# Changing a nanobody against an M23 peptidase, step by step

The target was a family M23 peptidase from Demequina.

Target sequence: MGSRAAIATLVMAWTLLGGLTAEGSPGAMIAPLEPMRAVRLFAAPAQPWAAGHRGIDLRAAVGDPVRAPAGGVVMFAGPVVDRVVVTVDHGDGTVSSFEPVADPPAVGTAVSRGDPVGTVASVAGHCAPQVCLHWGVRVDGRYADPLDLLEGFGPVVLLPAP

Starting nanobody, numbered sequentially along the chain: QVQLVETGGGLVQTGGSLRLSCKASGRGFEYYAFGWFRQAPGKERDFVAKIFRSGGLTTYADSVKGRFTISRDNASNMVYLLMNNLKPEDTAVYYCAAQLRGSIYFRLPSTYDYWGQGTQVTVSS

In silico complex, binder last:
């Protein structure tokens, strides 16, 4: 066995794979739709019962796969008023919710980051006539801006030039 | 690249109050979330509080809930920790930390990108 050639080949492959897979902070979320196009941003209500926007609305097409933003367990999947909602408990007090969803997974299903948690449903949402997916995130029971938890290149692009 | 400098530490009696300040120098303050951590002698660096980038959401370690308040002022690039009803077990070096990329593991020091030098808080009996 020629150790020199085999070692060199493995080192190059490992370096490329390591570089391609080492994105973002530990525990960062990924977007539940690809590509992510926000059409309505988070707007924390002044009071818990007041008007606001408790998540972000993402441009979608019916049937688009909805992907888990982080690993966790499906804790709710079923109708709420006129549409199906799916929630994923990510642990440490963090929960995502998605609506409207078709073909939701069973409650108790374990998911990894990127796993499907259903598809965007045909039921008209509050974005009508456009199709959108609502993504909400709660931290310790209070709504957070999902953009605060997303993985991305934002840190480099968002930093001002000197 | 942000530099963080904490001030406001000192000696205080049990039941007293202190307000820690953290000045962030550099650009892009509004794109960071901030946390306070503390380290008692011989202990690991422990989470105290976080204020999210949006500034509306805060979260706290159970041991300080109801007594401590984290806040931020984007106009002055300041982060604050108001500490009320202090106890001897609050004695520690307190660190301000900045987090550029979000993480659901925000209670872990390893998820923060930039750190201050720390300020000593000593609570006497």
């Amino acid at each position: 066995m020629g150790s020199r050639a085999a070692i060199a080949t493995l080192v190059m492959a490992w370096t490329l794979l390591g570089g391609l897979t080492a994105e973002g902070s530990p525990g960062a979320m990924i977007a539940p739709l690809e590509p992510m196009r926000a059409v309505r941003l988070f707007a924390a209500p002044a009071q818990p019962w007041a008007a606001g926007h408790r998540g972000i609305d993402l441009r979608a097409a019916v049937g688009d796969p909805v992907r888990a933003p982080a690993g966790g367990v499906v804790m709710f999947a079923g109708p709420v008023v006129d549409r199906v909602v799916v929630t994923v408990d990510h642990g440490d007090g963090t929960v995502s919710s998605f609506e409207p969803v078709a073909d939701p997974p069973a409650v108790g299903t374990a998911v990894s980051r990127g796993d499907p948690v259903g598809t965007v449903a045909s039921v008209a949402g509050h974005c009508a006539p456009q199709v959108c997916l609502h993504w909400g995130v709660r931290v310790d029971g209070r709504y957070a801006d999902p953009l605060d938890l997303l993985e991305g290149f934002g840190p480099v692009v968002l930093l001002p030039a000197p | 690249q942000v530099q963080l400098v904490e001030t406001g530490g000192g000696l205080v009696q049990t039941g007293g109050s202190l307000r820690l300040s953290c000045k962030a120098s550099g650009r892009g303050f509004e794109y960071y979330a901030f946390g306070w951590f503390r380290q008692a002698p011989g202990k690991e660096r422990d989470f105290v509080a976080k204020i999210f980038r949006s500034g509306g959401l805060t979260t706290y370690a159970d041991s300080v809930k109801g007594r401590f308040t984290i806040s931020r002022d984007n106009a002055s690039n300041m982060v604050y920790l108001l500490m009320n009803n202090l106890k001897p077990e609050d004695t520690a070096v307190y660190y301000c930390a900045a987090q550029l990329r979000g993480s659901i593991y925000f209670r872990l020091p390893s998820t923060y990108d930039y750190w201050g030098q720390g300020t000593q808080v000593t609570v006497s009996s």

None of these binders was made or tested; all structures and outcomes are computed predictions.

## 1. Positions 27 and 105

The first step changed the binder's R to I at position 27 and Y to F at position 105. R27 had no stable contact, while Y105, in CDR3, lay against target P26 and G27. The prediction pointed to a worse binder, so the starting design stayed.

I27 also made no contact and F105 kept the packing, but binder S54 lost a hydrogen bond to target D145. The contacts at the changed positions did not explain the decline.

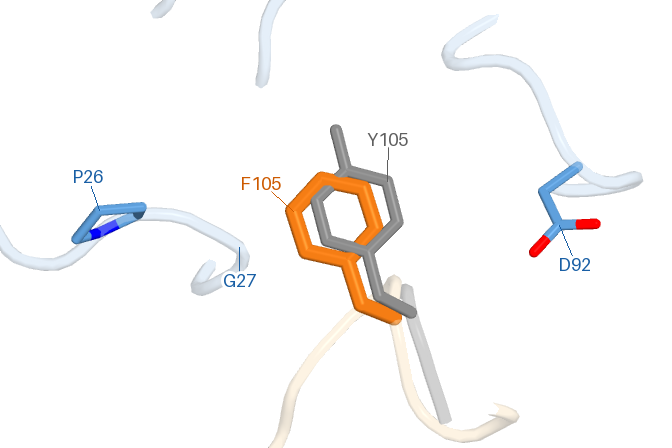
Y to F at position 105 near target P26, G27 and D92, with the old side chain gray, the new one orange and target residues blue. Only one of the repeated predictions is pictured each time, with dashes for its possible hydrogen bonds; the description keeps to bonds found in a majority of the models.

## 2. Position 59

Next came T to V at position 59 in CDR2, where threonine had hydrogen-bonded to target D140. The change was predicted to favor binding and was kept.

V59 only grazed target V139, D140 and R142, while binder Y31 gained contact with target P155. The old bond may have been worth little, as often happens when water can supply the same interaction.

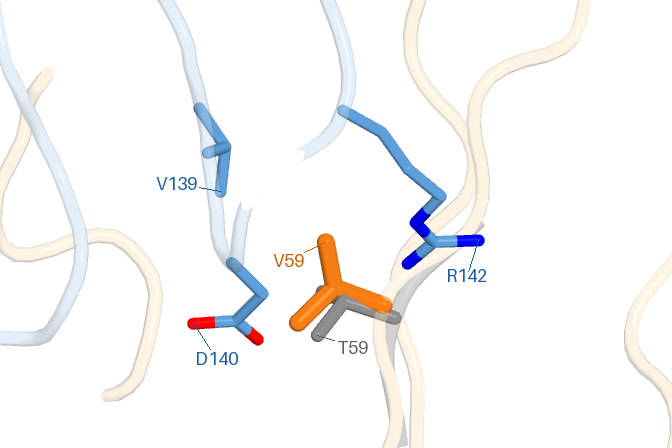
T to V at position 59, beside target V139, D140 and R142.

## 3. Positions 103 and 105

This step combined S to N at position 103 with Y to K at position 105. S103 had hydrogen-bonded to the backbone of target P26, and Y105 had rested on target P26 and G27. According to the prediction, the binder held the target better, and both changes carried forward.

N103 kept the bond, added another to target S25 and touched G27. K105 preserved the packing and formed a salt bridge with target D92, while binder R101 reached target E151. The added polar interactions probably helped, though neither change was tried alone.

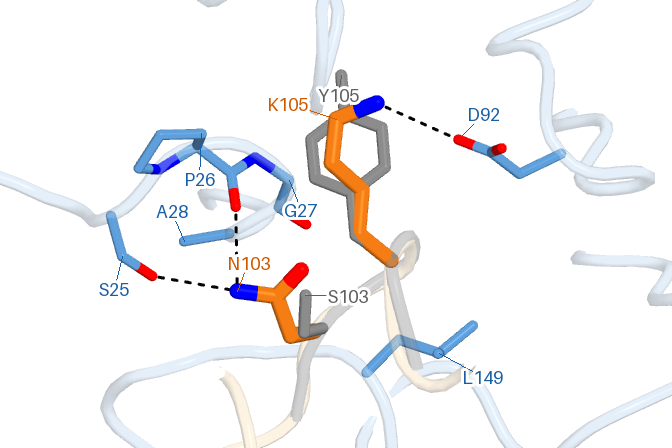
S to N at position 103 and Y to K at position 105, with target S25, P26, G27 and D92.

## 4. Position 106

F to M at position 106 replaced a CDR3 ring that sat against target V139. The computed effect on binding was strongly negative, and F106 stayed.

M106 still touched V139, but binder R101 lost contact with target E151. A flexible chain may have filled this spot less well than a rigid ring.

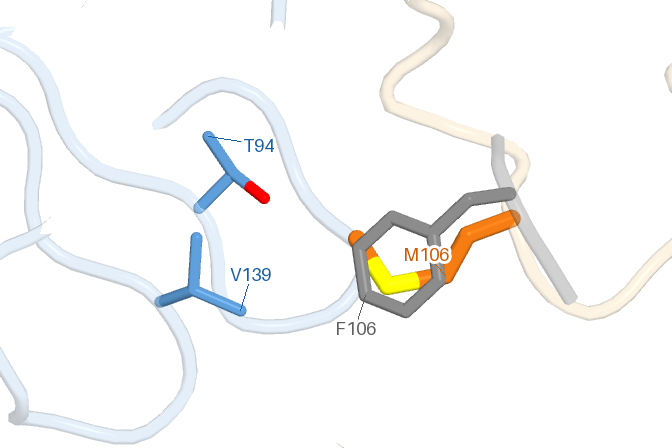
F to M at position 106, near target T94 and V139.

## 5. Positions 55 and 57

CDR2 received G to W at position 55 and L to F at position 57. G55 had no lasting contact, and L57 touched target V139, R142 and A144. In the model the pair seemed favorable to binding, and it joined the best design so far.

W55 reached target F42, A43 and A44, while F57 added target Y143 to the leucine's contacts. Together, the rings probably buried more surface against these loops.

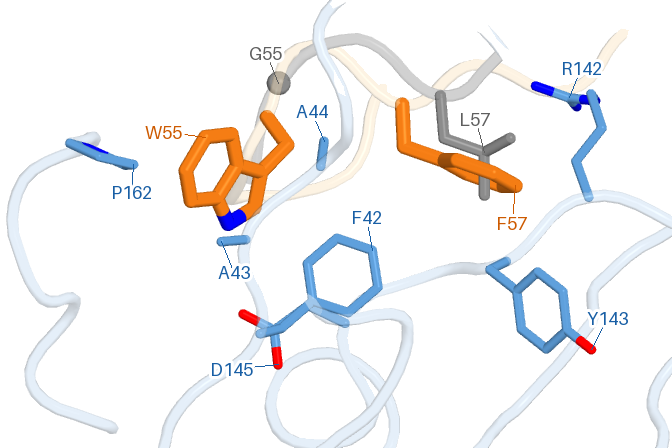
G to W at position 55 and L to F at position 57, with target F42, A43, A44, R142 and Y143.

## 6. Positions 54 and 55

S to H at position 54 came with W to Y at position 55. S54 had hydrogen-bonded to target D148 through both backbone and side chain, and W55 had covered target F42 through A44. The predicted result was about neutral, so neither change was adopted.

H54 bonded to target D145 as well as D148, and Y55 kept the packing while bonding to the backbone of target F42. Losses elsewhere may have offset these gains: binder F57 left target Y143, and binder L100 left target P155.

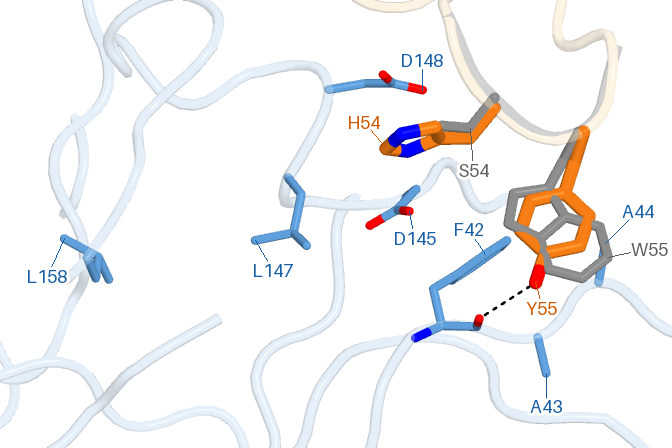
S to H at position 54 and W to Y at position 55, with target F42, A43, A44, D145 and D148.

## 7. Positions 53 and 58

The changes were R to N at position 53 and T to Q at position 58. R53 had formed a salt bridge with target D148 and a hydrogen bond to the backbone of L147. The backbone of T58 had bonded to target R142. The pair was computed to be unfavorable for binding and was dropped.

Q58 preserved its backbone bond, but N53 merely brushed D148, and the contacts with target Y143 and P155 lost in step 6 disappeared again. Removing the long, positive arginine was the likeliest cause.

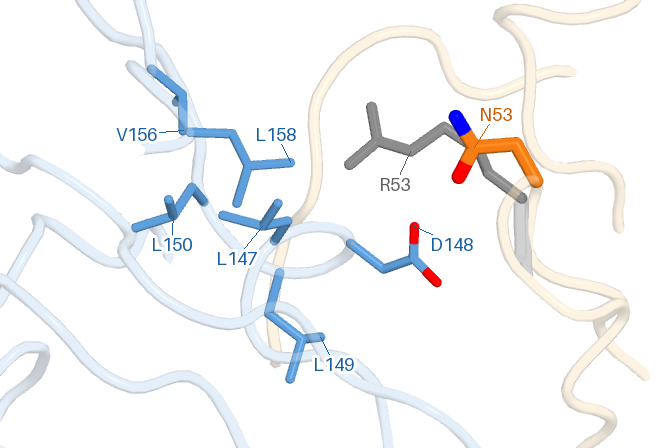
R to N at position 53, near target L147 and D148.

## 8. Position 104

I to Y at position 104 enlarged a CDR3 residue nestled against target G27, M29, H90 and T94, with a backbone bond to G27. According to the prediction, the binder held the target about equally well, and I104 remained.

Y104 kept those contacts, reached target A70 and hydrogen-bonded to the backbone of H90. The site apparently had room for a ring, though burying a hydroxyl may have cost as much as the new bond returned.

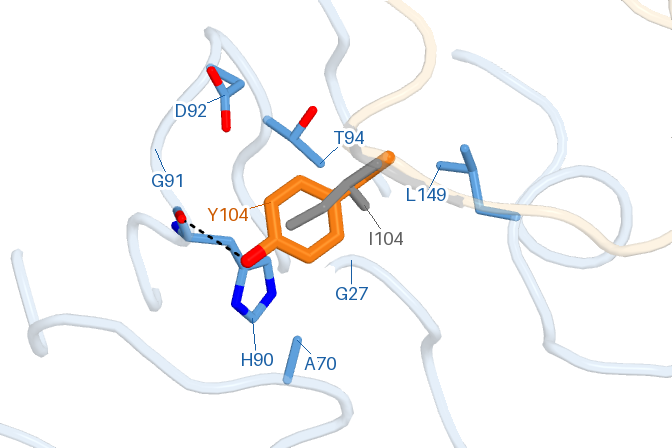
I to Y at position 104, among target G27, A70, H90 and T94.

## 9. Position 57

F to I at position 57 removed the ring that spanned target V139, R142, Y143 and A144. The modelled effect on binding was negative, so F57 was retained.

I57 touched only A144, although binder V59 picked up V139. The smaller, branched side chain probably could not cover the patch.

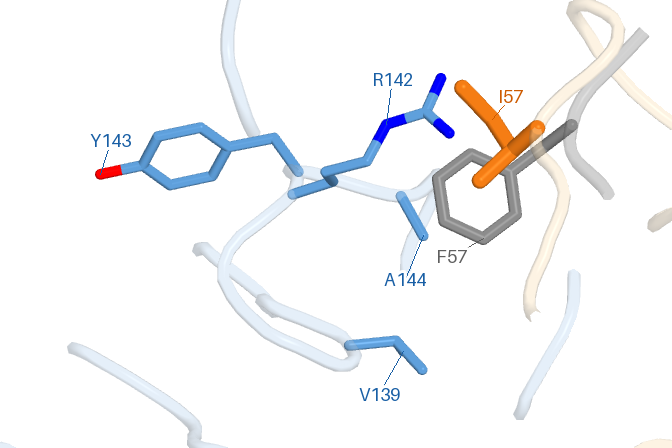
F to I at position 57, with target V139, R142, Y143 and A144.

## 10. Position 104

I to Q at position 104 put a polar side chain where isoleucine met target G27, M29, H90 and T94. Placed in the best design so far, it seemed unfavorable to predicted binding and was discarded.

Q104 kept the backbone bond and, like tyrosine, bonded to the backbone of H90, but it lost packing against M29 and H90. Nonpolar bulk therefore appeared to matter more than the extra bond.

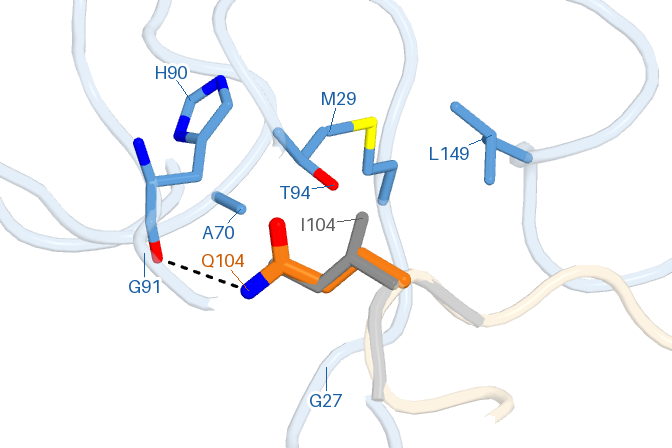
I to Q at position 104, among target G27, M29, H90 and T94.

## 11. Positions 54 and 105

This step paired S to F at position 54 with K to L at position 105. Serine had hydrogen-bonded to target D148, and lysine had formed the salt bridge with target D92. The prediction suggested a neutral change, and neither residue was taken forward.

F54 kept the backbone bond and lay against target D145, L147, D148 and F153. L105 still touched target P26 and G27 but lacked the salt bridge. New packing may have balanced the lost charge pair.

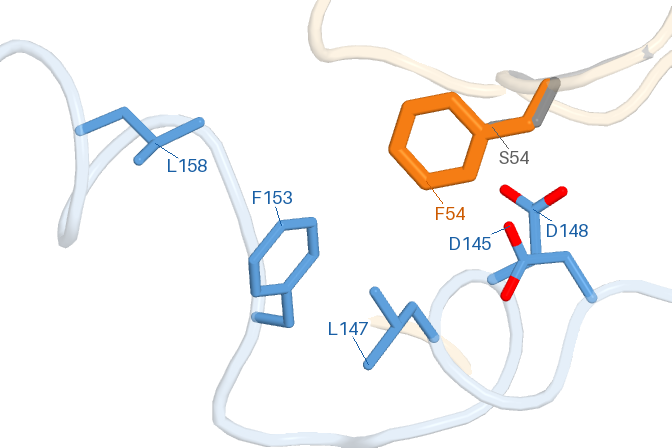
S to F at position 54, beside target D145, L147, D148 and F153.

## 12. Position 100

L to Q at position 100 altered a CDR3 residue that touched target P155. The change was predicted to be neutral for binding, and L100 stayed.

Q100 made no stable contact, suggesting that the leucine's contact had contributed little.

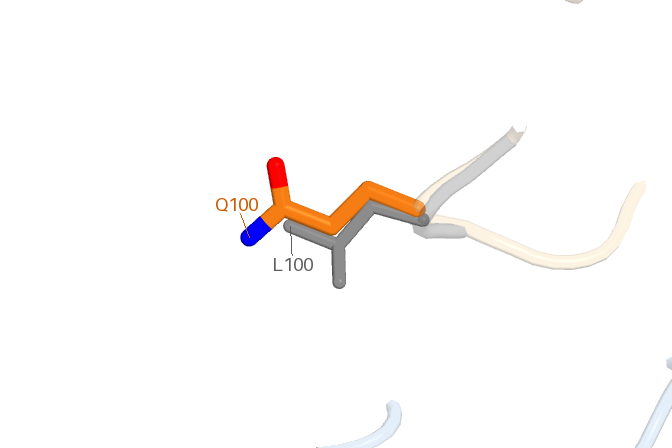
L to Q at position 100, with the old binder overlaid on the new pose and no target residue near enough to draw.

## 13. Positions 53 and 54

R to Y at position 53 and S to G at position 54 replaced two residues that gripped target D148. According to the prediction, the binder became far worse at holding the target, and the pair was rejected.

Y53 scarcely reached D148, and G54 had no steady contact. Binder W55, F57 and L100 also lost some packing. The grip on D148 probably steadied the surrounding interface.

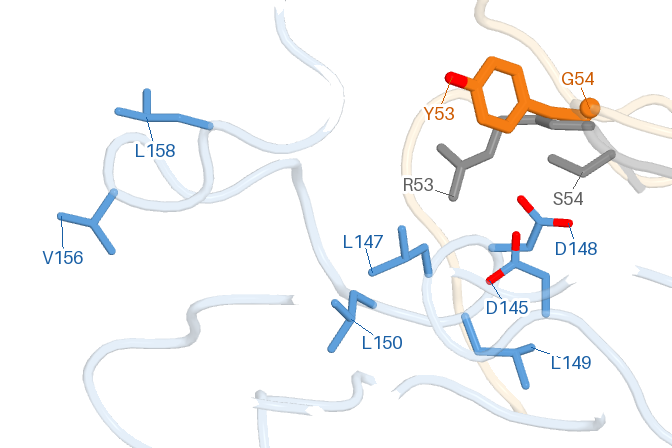
R to Y at position 53 and S to G at position 54, near target D145, L147 and D148.

## 14. Positions 103 and 105

N to S at position 103 and K to Y at position 105 restored the starting residues. N103 had bonded to the backbone of target P26, and K105 had paired with target D92. The expected effect on binding was negative, so N103 and K105 remained.

S103 made only glancing contacts, and Y105 kept the packing without the salt bridge. This supported the inference from step 3, again without separating the two positions.

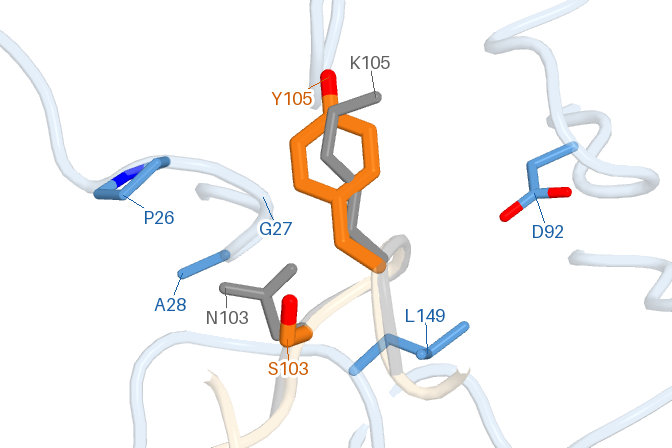
N to S at position 103 and K to Y at position 105, with target P26, G27 and D92.

## 15. Positions 101 and 102

CDR3 received R to K at position 101 and G to E at position 102. R101 had leaned on target E151, and G102 had shared a backbone hydrogen bond with target L150. In the model the pair seemed highly unfavorable to binding, and it was not kept.

Both interactions vanished, and E102 placed its negative charge beside target D148. Binder R53 and S54 also lost some of their contacts there. Repulsion and crowding were plausible causes, though the change at 101 may have contributed.

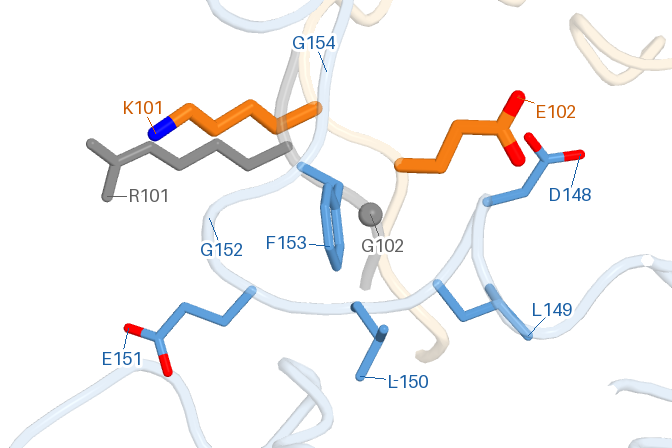
R to K at position 101 and G to E at position 102, near target D148, L150 and E151.

## The resulting design

The best design came from step 5 and was predicted to bind far better than the start. It carried G to W at position 55, L to F at position 57, T to V at position 59, S to N at position 103 and Y to K at position 105.

Final sequence: QVQLVETGGGLVQTGGSLRLSCKASGRGFEYYAFGWFRQAPGKERDFVAKIFRSWGFTVYADSVKGRFTISRDNASNMVYLLMNNLKPEDTAVYYCAAQLRGNIKFRLPSTYDYWGQGTQVTVSS

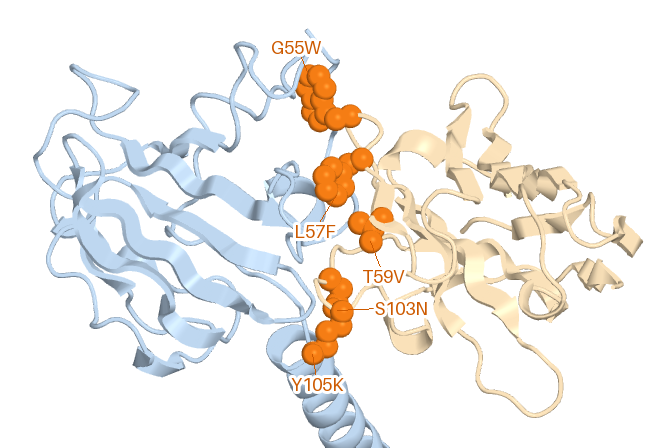
The whole final complex, with the target pale blue, the binder pale orange and side chains that differ from the start as orange spheres.

## What this target wants from a binder

The predictions favored an interface carried by CDR2 and CDR3, with positive side chains facing the target's acidic loops. Binder R53 paired with target D148, binder K105 with target D92, and the never-varied binder R107 with target D140. N at position 103 was favored together with K105.

They also favored aromatic rings at binder positions 55, 57 and 106, and largely nonpolar bulk, I or Y, at 104. V did better than T at 59. Position 100 tolerated Q, and position 54 tolerated H or F in paired changes that kept its backbone bond.

The predictions argued against giving up the rings at 57 or 106 and against polar Q at 104. On the evidence of paired changes, they also argued against replacing R53 or exchanging G102 for an acidic residue beside target D148.